Student: The target is the ribosome maturation factor RimM from an Acidobacteriota bacterium.
Target sequence: MSLNWKKEKQPQKSNLRCVGTISKPHGIHGAFFLHLESDLPQWLQNRESFYVEVDGHVVCSPVLSFKWKQNRPIITLELFRSRTDIESHTGTALYVLEEEARAACDEDFFFNSDLVGLEVLCRNPELTSPEKVGVIVAVHENPAHNQLEIRKDSGSVFWLPFVKGLILDIDLEKRQLTAVIPEGLDELS
Starting binder sequence: SETREERILKRVAEILEELLKERGVEPEFKNAEEFLDYLLENYGEDPDPKMQYAIGNYAFVLEKLEQ

Folding the sequences together gives this model.
């Protein structure tokens, strides 16, 4: 394997946080699905590199590609260039620096339980400002994606998929979540 | 009697069929799982919020019913 990691200080593993693991290959050129360990997947798409433990050593690999398929990251790292590479490294963890993860995590995105009680605001393209539609009363976890249960002032509830195309912003200090909620779809009960 | 999840699945399927019809598509499938696979393959990255909302609820409710 040819590693082209320039003059990087190699961090100790105690200074790293796992953000996900290699789950399975995608295609034949080294792309893979990442099983996420973080509730901030959008932050991950902007990264230029990840740390990977290979043969007992921590190695920093540039990211060649980062894509989404229904909230699942598909990543190509410079370190792994074939399907065989991925098949031999399933379960391998990807890391970031703990200080970077803590900075991202300390902005209140990381716990599903912290979403309960947030005011939900609906943003429509035709409105200049978001309008309140309800409050999150439960988060339903399942393998495909989380589902938010929102109670309207009327007492009725509806479900909002916690997916990239619908959730625009989460502000835990203001106790607000802004989403796209198409008219009429909040009455599916 | 019909459960809440079964009612929601039917309504979301009708919404999805209407959205596809507006796009000139009227596919037929043997079961809900084949329909979901088709939706994810062809519209999983669709920019229309209605499509994303409906697919998300369909997938969620279908999975709950299979538990």
């Amino acid at each position: 394997m040819s590693l082209n990691w320039k003059k990087e200080k190699q961090p100790q593993k105690s200074n790293l946080r796992c953000v996900g693991t290699i789950s399975k290959p995608h295609g034949i050129h080294g792309a893979f699905f990442l099983h996420l360990e973080s509730d901030l997947p959008q932050w991950l798409q902007n990264r230029e590199s990840f740390y990977v433990e290979v043969d007992g050593h921590v190695v920093c690999s540039p990211v060649l590609s980062f894509k989404w398929k229904q909230n699942r990251p598909i990543i190509t790292l410079e370190l792994f260039r074939s399907r065989t590479d991925i098949e031999s490294h399933t379960g391998t963890a990807l890391y970031v620096l703990e200080e970077e993860a803590r900075a991202a995590c300390d902005e209140d995105f990381f716990f599903n339980s912290d979403l309960v009680g947030l005011e939900v605001l609906c943003r429509n393209p035709e409105l200049t400002s978001p309008e309140k539609v309800g409050v999150i009363v439960a988060v339903h976890e399942n393998p495909a994606h989380n589902q938010l249960e929102i109670r309207k002032d009327s007492g009725s509830v509806f479900w909002l998929p916690f997916v990239k195309g619908l959730i625009l912003d989460i502000d835990l200090e203001k106790r607000q979540l802004t989403a796209v909620i198409p008219e009429g779809l909040d009455e599916l009960s | 009697s019909e459960t809440r999840e079964e009612r929601i699945l039917k309504r979301v399927a009708e919404i999805l069929e209407e959205l596809l019809k507006e796009r000139g598509v009227e596919p037929e499938f043997k079961n809900a799982e084949e329909f979901l696979d088709y939706l994810l393959e062809n519209y999983g990255e669709d920019p229309d919020p209605k499509m994303q909302y409906a697919i998300g609820n369909y997938a969620f409710v279908l999975e709950k019913l299979e538990q």
The structures here are computed, and each outcome is a predicted change in binding, not a measured one.

Student: The first variant carries V12A, on the binder's helix 1. What does trimming that side chain do?

Tutor: It is predicted to improve binding, so A12 is carried forward. V12 packs on the target's L188, and the smaller A12 still does. Around it, binder R11 now packs on target E187 and forms a salt bridge with it, and R4's side chain hydrogen-bonds to the backbone of S189. Binder Y53 loses a hydrogen bond to the backbone of L185. Perhaps the smaller alanine lets the helix sit slightly differently, but the contacts don't prove it.

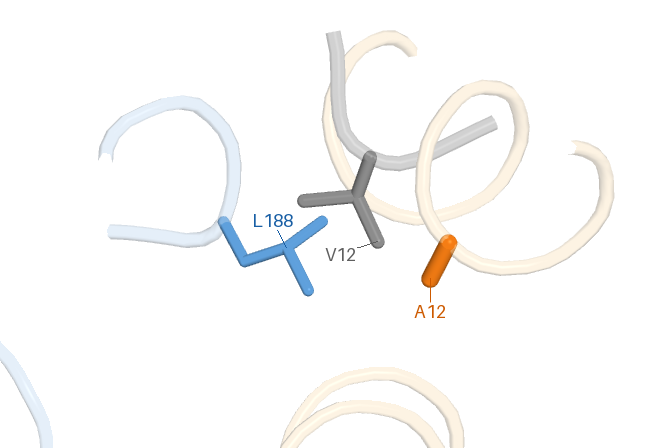
V12A on the binder, with target residue L188; the old side chain is gray, the new one orange and the target's residues blue. In every panel, a dashed line is a polar contact in that particular model; the discussion ignores those that don't recur across predictions.

Student: Next is G44L, in the loop before helix 3. Glycine has no side chain; what happens when leucine brings one?

Tutor: The modelled interface improves, and L44 joins the incumbent. G44 has no steady contact with the target, whereas L44 packs on A144 and H145, and its backbone hydrogen-bonds to H145. The likely reason is that a greasy side chain now covers target surface that glycine left open. Elsewhere the changes are mixed: Y53 gains packing on I181, while P49 no longer packs on V180.

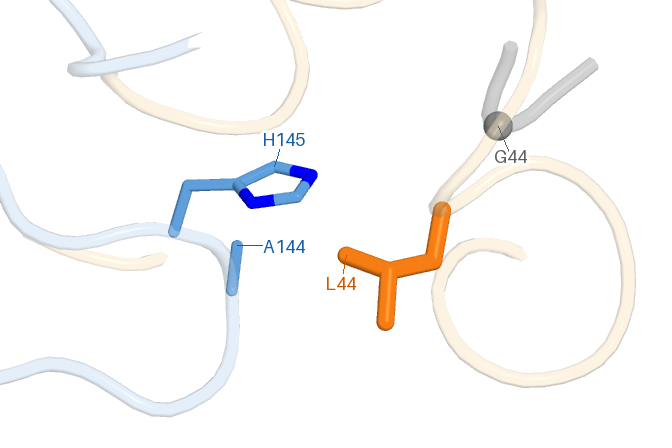
G44L on the binder, with target residues A144 and H145.

Student: Now four mutations together: R11E + L40V + K50I + Y53M. They touch all three helices. How does the variant fare?

Tutor: It ranks far worse, and the incumbent stays. The model finds no reliable placement for this binder, so its new contacts can't be read. We can only say what was at stake. R11 packs on E187 and L188 and has the salt bridge with E187; L40 packs on P143 and A144; K50 packs on P182 and L185; and Y53 packs on seven target residues, from L160 to L188. One plausible contributor is R11E, which sets a negative charge against negative E187. The variant can't separate the four.

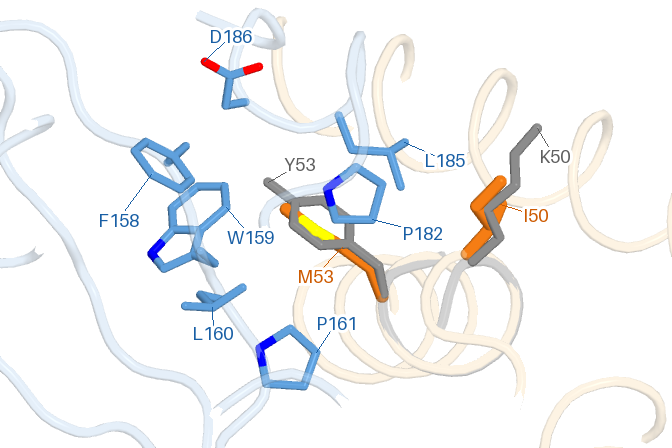
Y53M and K50I on the binder, with target residues F158, W159, L160, P161, P182, L185 and D186.

Student: The next variant is E45Q + A59W + F60L + E63W: one loop position and three on helix 3. What do two tryptophans do there?

Tutor: The predicted loss is large, so none of the four is kept. W59 does gain packing on N142 and Q147, but W63 has no steady contact, where E63 had at least grazed E141, N142 and P143. L60 keeps H140, Q147 and W159 and gives up N142. Q45 makes only a slight contact, as E45 did. Further off, R4 no longer packs on W159 and lies near the like-charged K152, and L44's backbone loses its bond to H145. The tryptophans' bulk may push the binder out of position, though the blame can't be assigned.

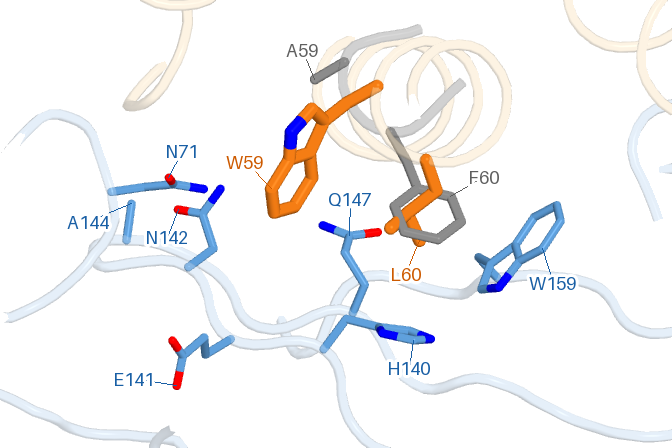
F60L and A59W on the binder, with target residues N71, H140, E141, N142, A144, Q147 and W159.

Student: Then A59S alone, on helix 3. Does a small polar group matter here?

Tutor: Predicted binding is essentially unchanged, and the incumbent keeps A59. The alanine only grazes N142 and A144; S59 hydrogen-bonds to N142. Y53 also gains a hydrogen bond to S189. Serine's hydroxyl explains the new bond to N142, but not why the extra bonds bring no predicted gain.

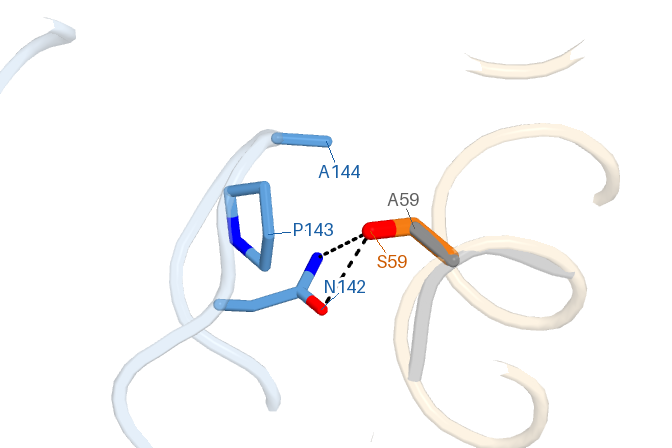
A59S on the binder, with target residues N142, P143 and A144.

Student: What about E5R + I15Y + Y53L + F60V, two mutations on helix 1 and two on helix 3?

Tutor: This one is predicted to impair binding severely, and it is dropped. Again the modelled placement is too uncertain to read. E5 has no steady contact to lose. I15, however, packs on L185 and L188, F60 on H140, N142, Q147 and W159, and Y53 on its wide patch of mostly greasy residues. Leucine lacks tyrosine's ring and hydroxyl, which may cost something at 53, but the other mutations could matter as much.

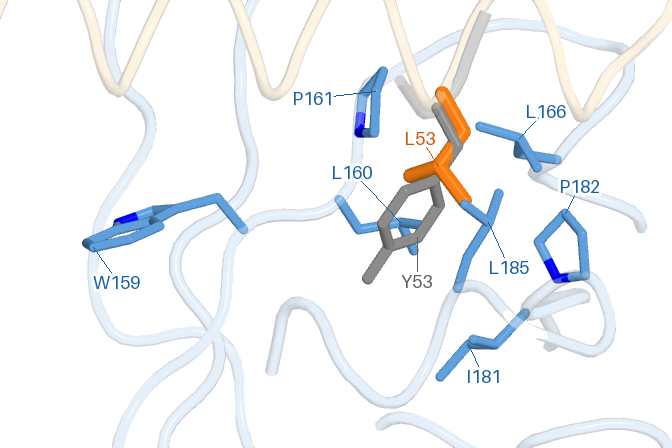
Y53L on the binder, laid onto the earlier design's pose, with target residues W159, L160, P161, L166, I181, P182 and L185.

Student: Now E63F, near the end of helix 3. Is an aromatic ring useful there?

Tutor: It makes little predicted difference, so E63 stays. The glutamate grazes E141, N142 and P143, while F63 packs properly on P143. Y53 gains a hydrogen bond to S189 but no longer packs on P161. The aromatic ring suits proline, yet this small exchange of contacts seems to balance out.

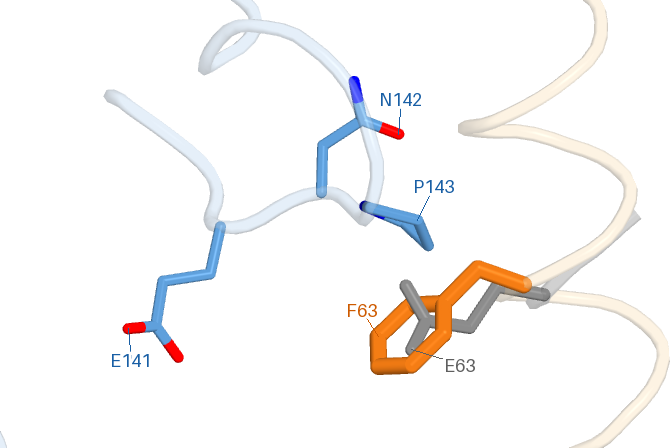
E63F on the binder, with target residues E141, N142 and P143.

Student: Next, E17K + A59S + F60L + V61A. Two of these have appeared before, in other company.

Tutor: The variant ranks better, and all four mutations are carried forward. S59 hydrogen-bonds to N142. L60 keeps H140, Q147 and W159 without F60's contact with N142. A61 only grazes W159, as V61 did, and position 17 has no steady contact either way. Elsewhere, R7's side chain hydrogen-bonds to the backbone of S189, N57 packs on W159, and E63 hydrogen-bonds to N142. A59S alone left the prediction flat, so the gain probably needs one or more of the others; which one is unresolved.

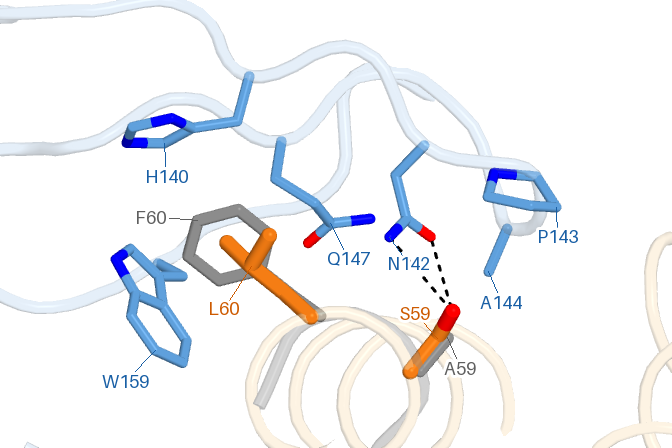
F60L and A59S on the binder, with target residues H140, N142, P143, A144, Q147 and W159.

Student: How about R7F + E45P, one on helix 1 and one in the loop?

Tutor: It is predicted to destabilize the complex, and the incumbent stands. R7's side chain hydrogen-bonds to the backbone of E187 and S189; F7 packs on E187 instead. Phenylalanine's side chain can't make those hydrogen bonds, which may be part of the loss. P45 loses E45's slight contact with H145, and L44's backbone bond to H145 goes too, as does E63's bond to N142. The two mutations can't be judged separately.

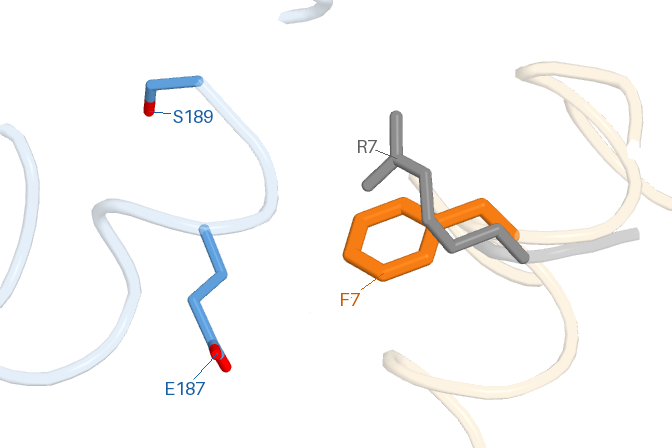
R7F on the binder, with target residues E187 and S189.

Student: The next variant is R4K + R11K + I15K + L60I. Three positions on helix 1 become lysine. What follows?

Tutor: A large predicted loss, and nothing is kept. K4 only grazes W159 and S189, without R4's hydrogen bond to the backbone of V157. K11 keeps L188 but loses both packing and salt bridge with E187. K15 keeps L185 and loses L188. I60 holds Q147 and W159, swapping H140 for P161. A likely weak point is I15K, which puts a charge where a greasy side chain met two leucines, but the mutations came together.

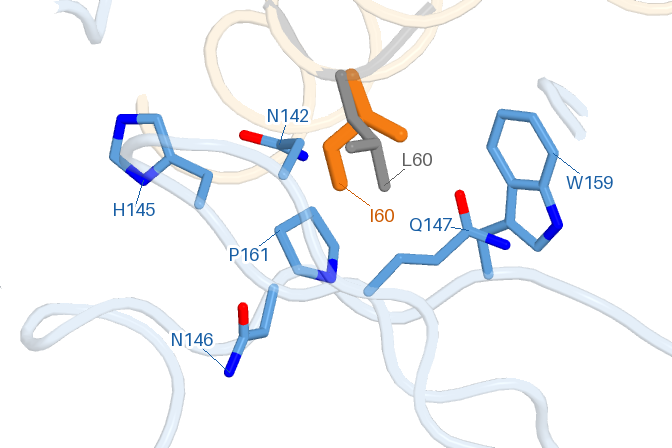
L60I on the binder, with the old binder laid onto the new pose, and target residues N142, H145, N146, Q147, W159 and P161.

Student: Then K50R alone, on helix 3. Both side chains are long and positive.

Tutor: The two rank about the same, and K50 remains. R50 still packs on P182 but not on L185. Around it, R11 loses its salt bridge with E187 and gains packing on L185, while R4 gains packing on V157. Keeping the positive charge probably helps explain why so little changes.

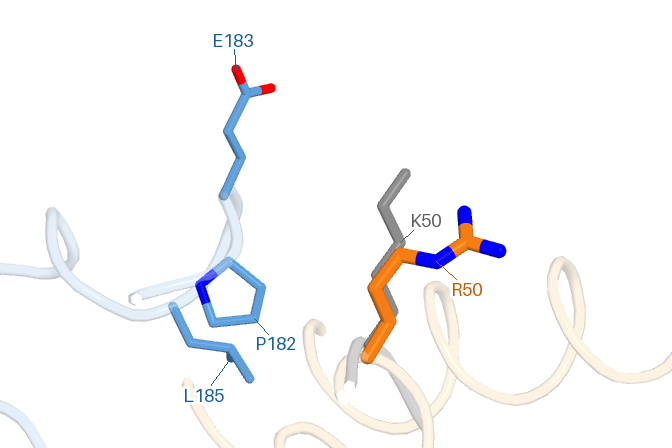
K50R on the binder, with target residues P182, E183 and L185.

Student: What of R11K + I15Y + E45I + E63K?

Tutor: The modelled interface deteriorates badly, so the incumbent is unchanged. K11 again keeps L188 and loses E187. Y15 packs on L185 but no longer on L188, and I45 loses the slight contact with H145. K63 actually looks busy: it packs on N142, and its side chain hydrogen-bonds to the backbone of E141. I8 and Y53 gain contacts as well. The listed contacts don't account for so large a drop.

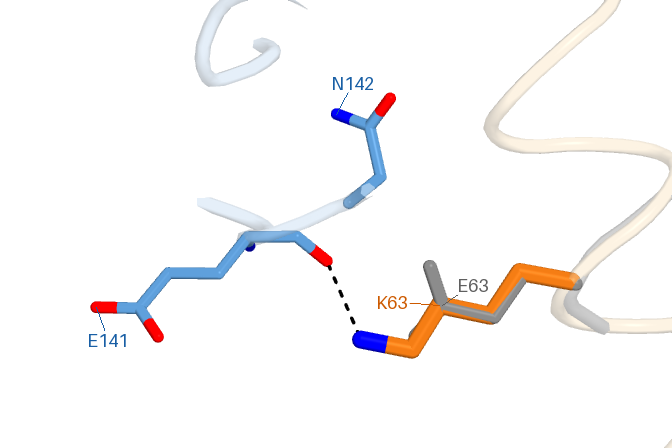
E63K on the binder, with the old binder laid onto the new pose, and target residues E141 and N142.

Student: Now Y53I + N57M + S59T + A61M, all on helix 3.

Tutor: It ranks far worse and is set aside, with no trustworthy placement to inspect. In the incumbent, Y53 packs on L160, P161, P182, L185 and L188; N57 packs on W159 and L188, and its side chain hydrogen-bonds to the backbone of W159; S59 hydrogen-bonds to N142; A61 grazes W159. Methionine can't replace N57's side-chain hydrogen bond, which is one possible cost among four mutations.

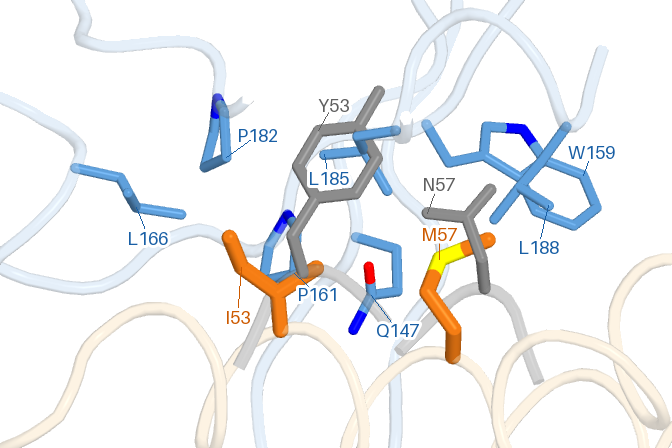
Y53I and N57M on the binder, with target residues Q147, W159, P161, L166, P182, L185 and L188.

Student: And R4E + R11K + Q52G + E63M?

Tutor: Another large predicted loss, and again the pose is too unsure to read. The incumbent's R4 hydrogen-bonds to the backbone of V157, R11 pairs with E187, Q52 packs on V163, and E63 hydrogen-bonds to N142. Glycine has no side chain with which to cover V163, so Q52G may contribute, but no single mutation can be blamed.

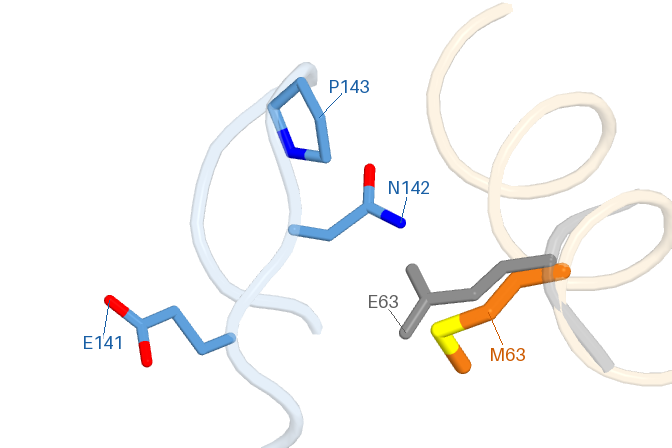
E63M on the binder, laid onto the earlier design's pose, with target residues E141, N142 and P143.

Student: Next is P49R + Q52L, at the start of helix 3.

Tutor: This pair is predicted to stabilize the complex, and both mutations are carried forward. P49 packs on L166; R49 does too, adds packing on V180, and hydrogen-bonds through its side chain to the backbone of G165. L52 keeps Q52's packing on V163. Y53 gains a hydrogen bond to the backbone of W159. Arginine's side chain can form hydrogen bonds that proline's cannot, a plausible part of the gain, though Q52L came with it.

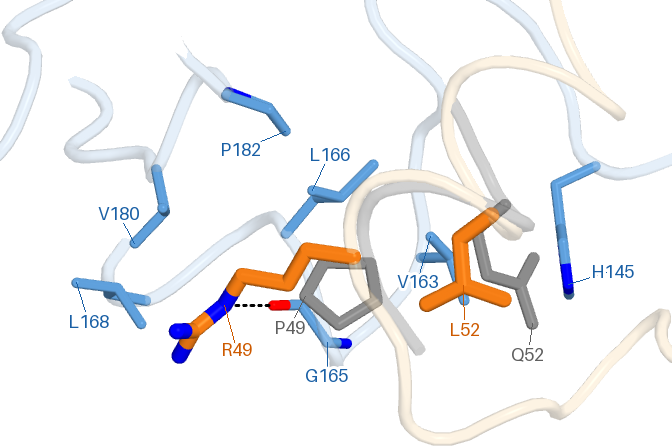
P49R and Q52L on the binder, with target residues H145, V163, G165, L166, L168, V180 and P182.

Student: So which design finishes as the best?

Tutor: That last variant. It carries V12A, G44L, E17K, P49R, Q52L, A59S, F60L and V61A, and is predicted to bind far better than the start.
Final binder sequence: SETREERILKRAAEILKELLKERGVEPEFKNAEEFLDYLLENYLEDPDRKMLYAIGNYSLALEKLEQ

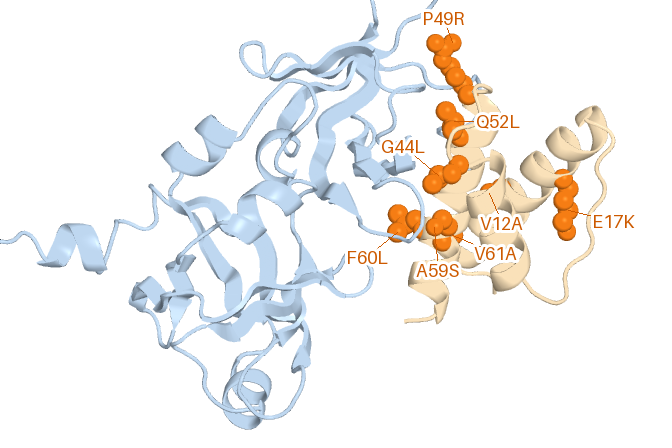
The whole final complex, with the target pale blue, the binder pale orange and the side chains that differ from the start shown as orange spheres.

Student: What does this target want from a binder?

Tutor: The predictions favor a greasy core with polar contacts around it. Y53 is the hub, packing on L160, P161, L166, P182, L185 and L188 while hydrogen-bonding to the backbone of W159 and L185. Every variant replacing it, with M, L or I, ranks far worse, though always alongside other mutations. Keep I15 greasy against L188: the variants with Y or K there fail too, with the same caveat.

At 60, leucine against H140, Q147 and W159 sits in the best design, but it also appears in a failed group, so it is no guarantee. L44 has the clearest support, since G44L alone brings a gain by covering A144 and H145. V12A, also tested alone, shows that a smaller side chain can serve near L188.

For polar contacts, keep arginine at 4, 7 and 11, near W159 and the 187–189 stretch, and N57 by the backbone of W159. Replacements there all fall in losing groups, so each one's share is uncertain. R49 with L52 suits the G165, L166 and V163 region as a pair. Position 50 accepts lysine or arginine, and position 63 accepts glutamate or phenylalanine.

What to avoid, with less certainty: tryptophans at 59 and 63, charge at 15, and negative charge at 4 or 11. And a new contact alone is no promise of a predicted gain, as A59S and E63F both show.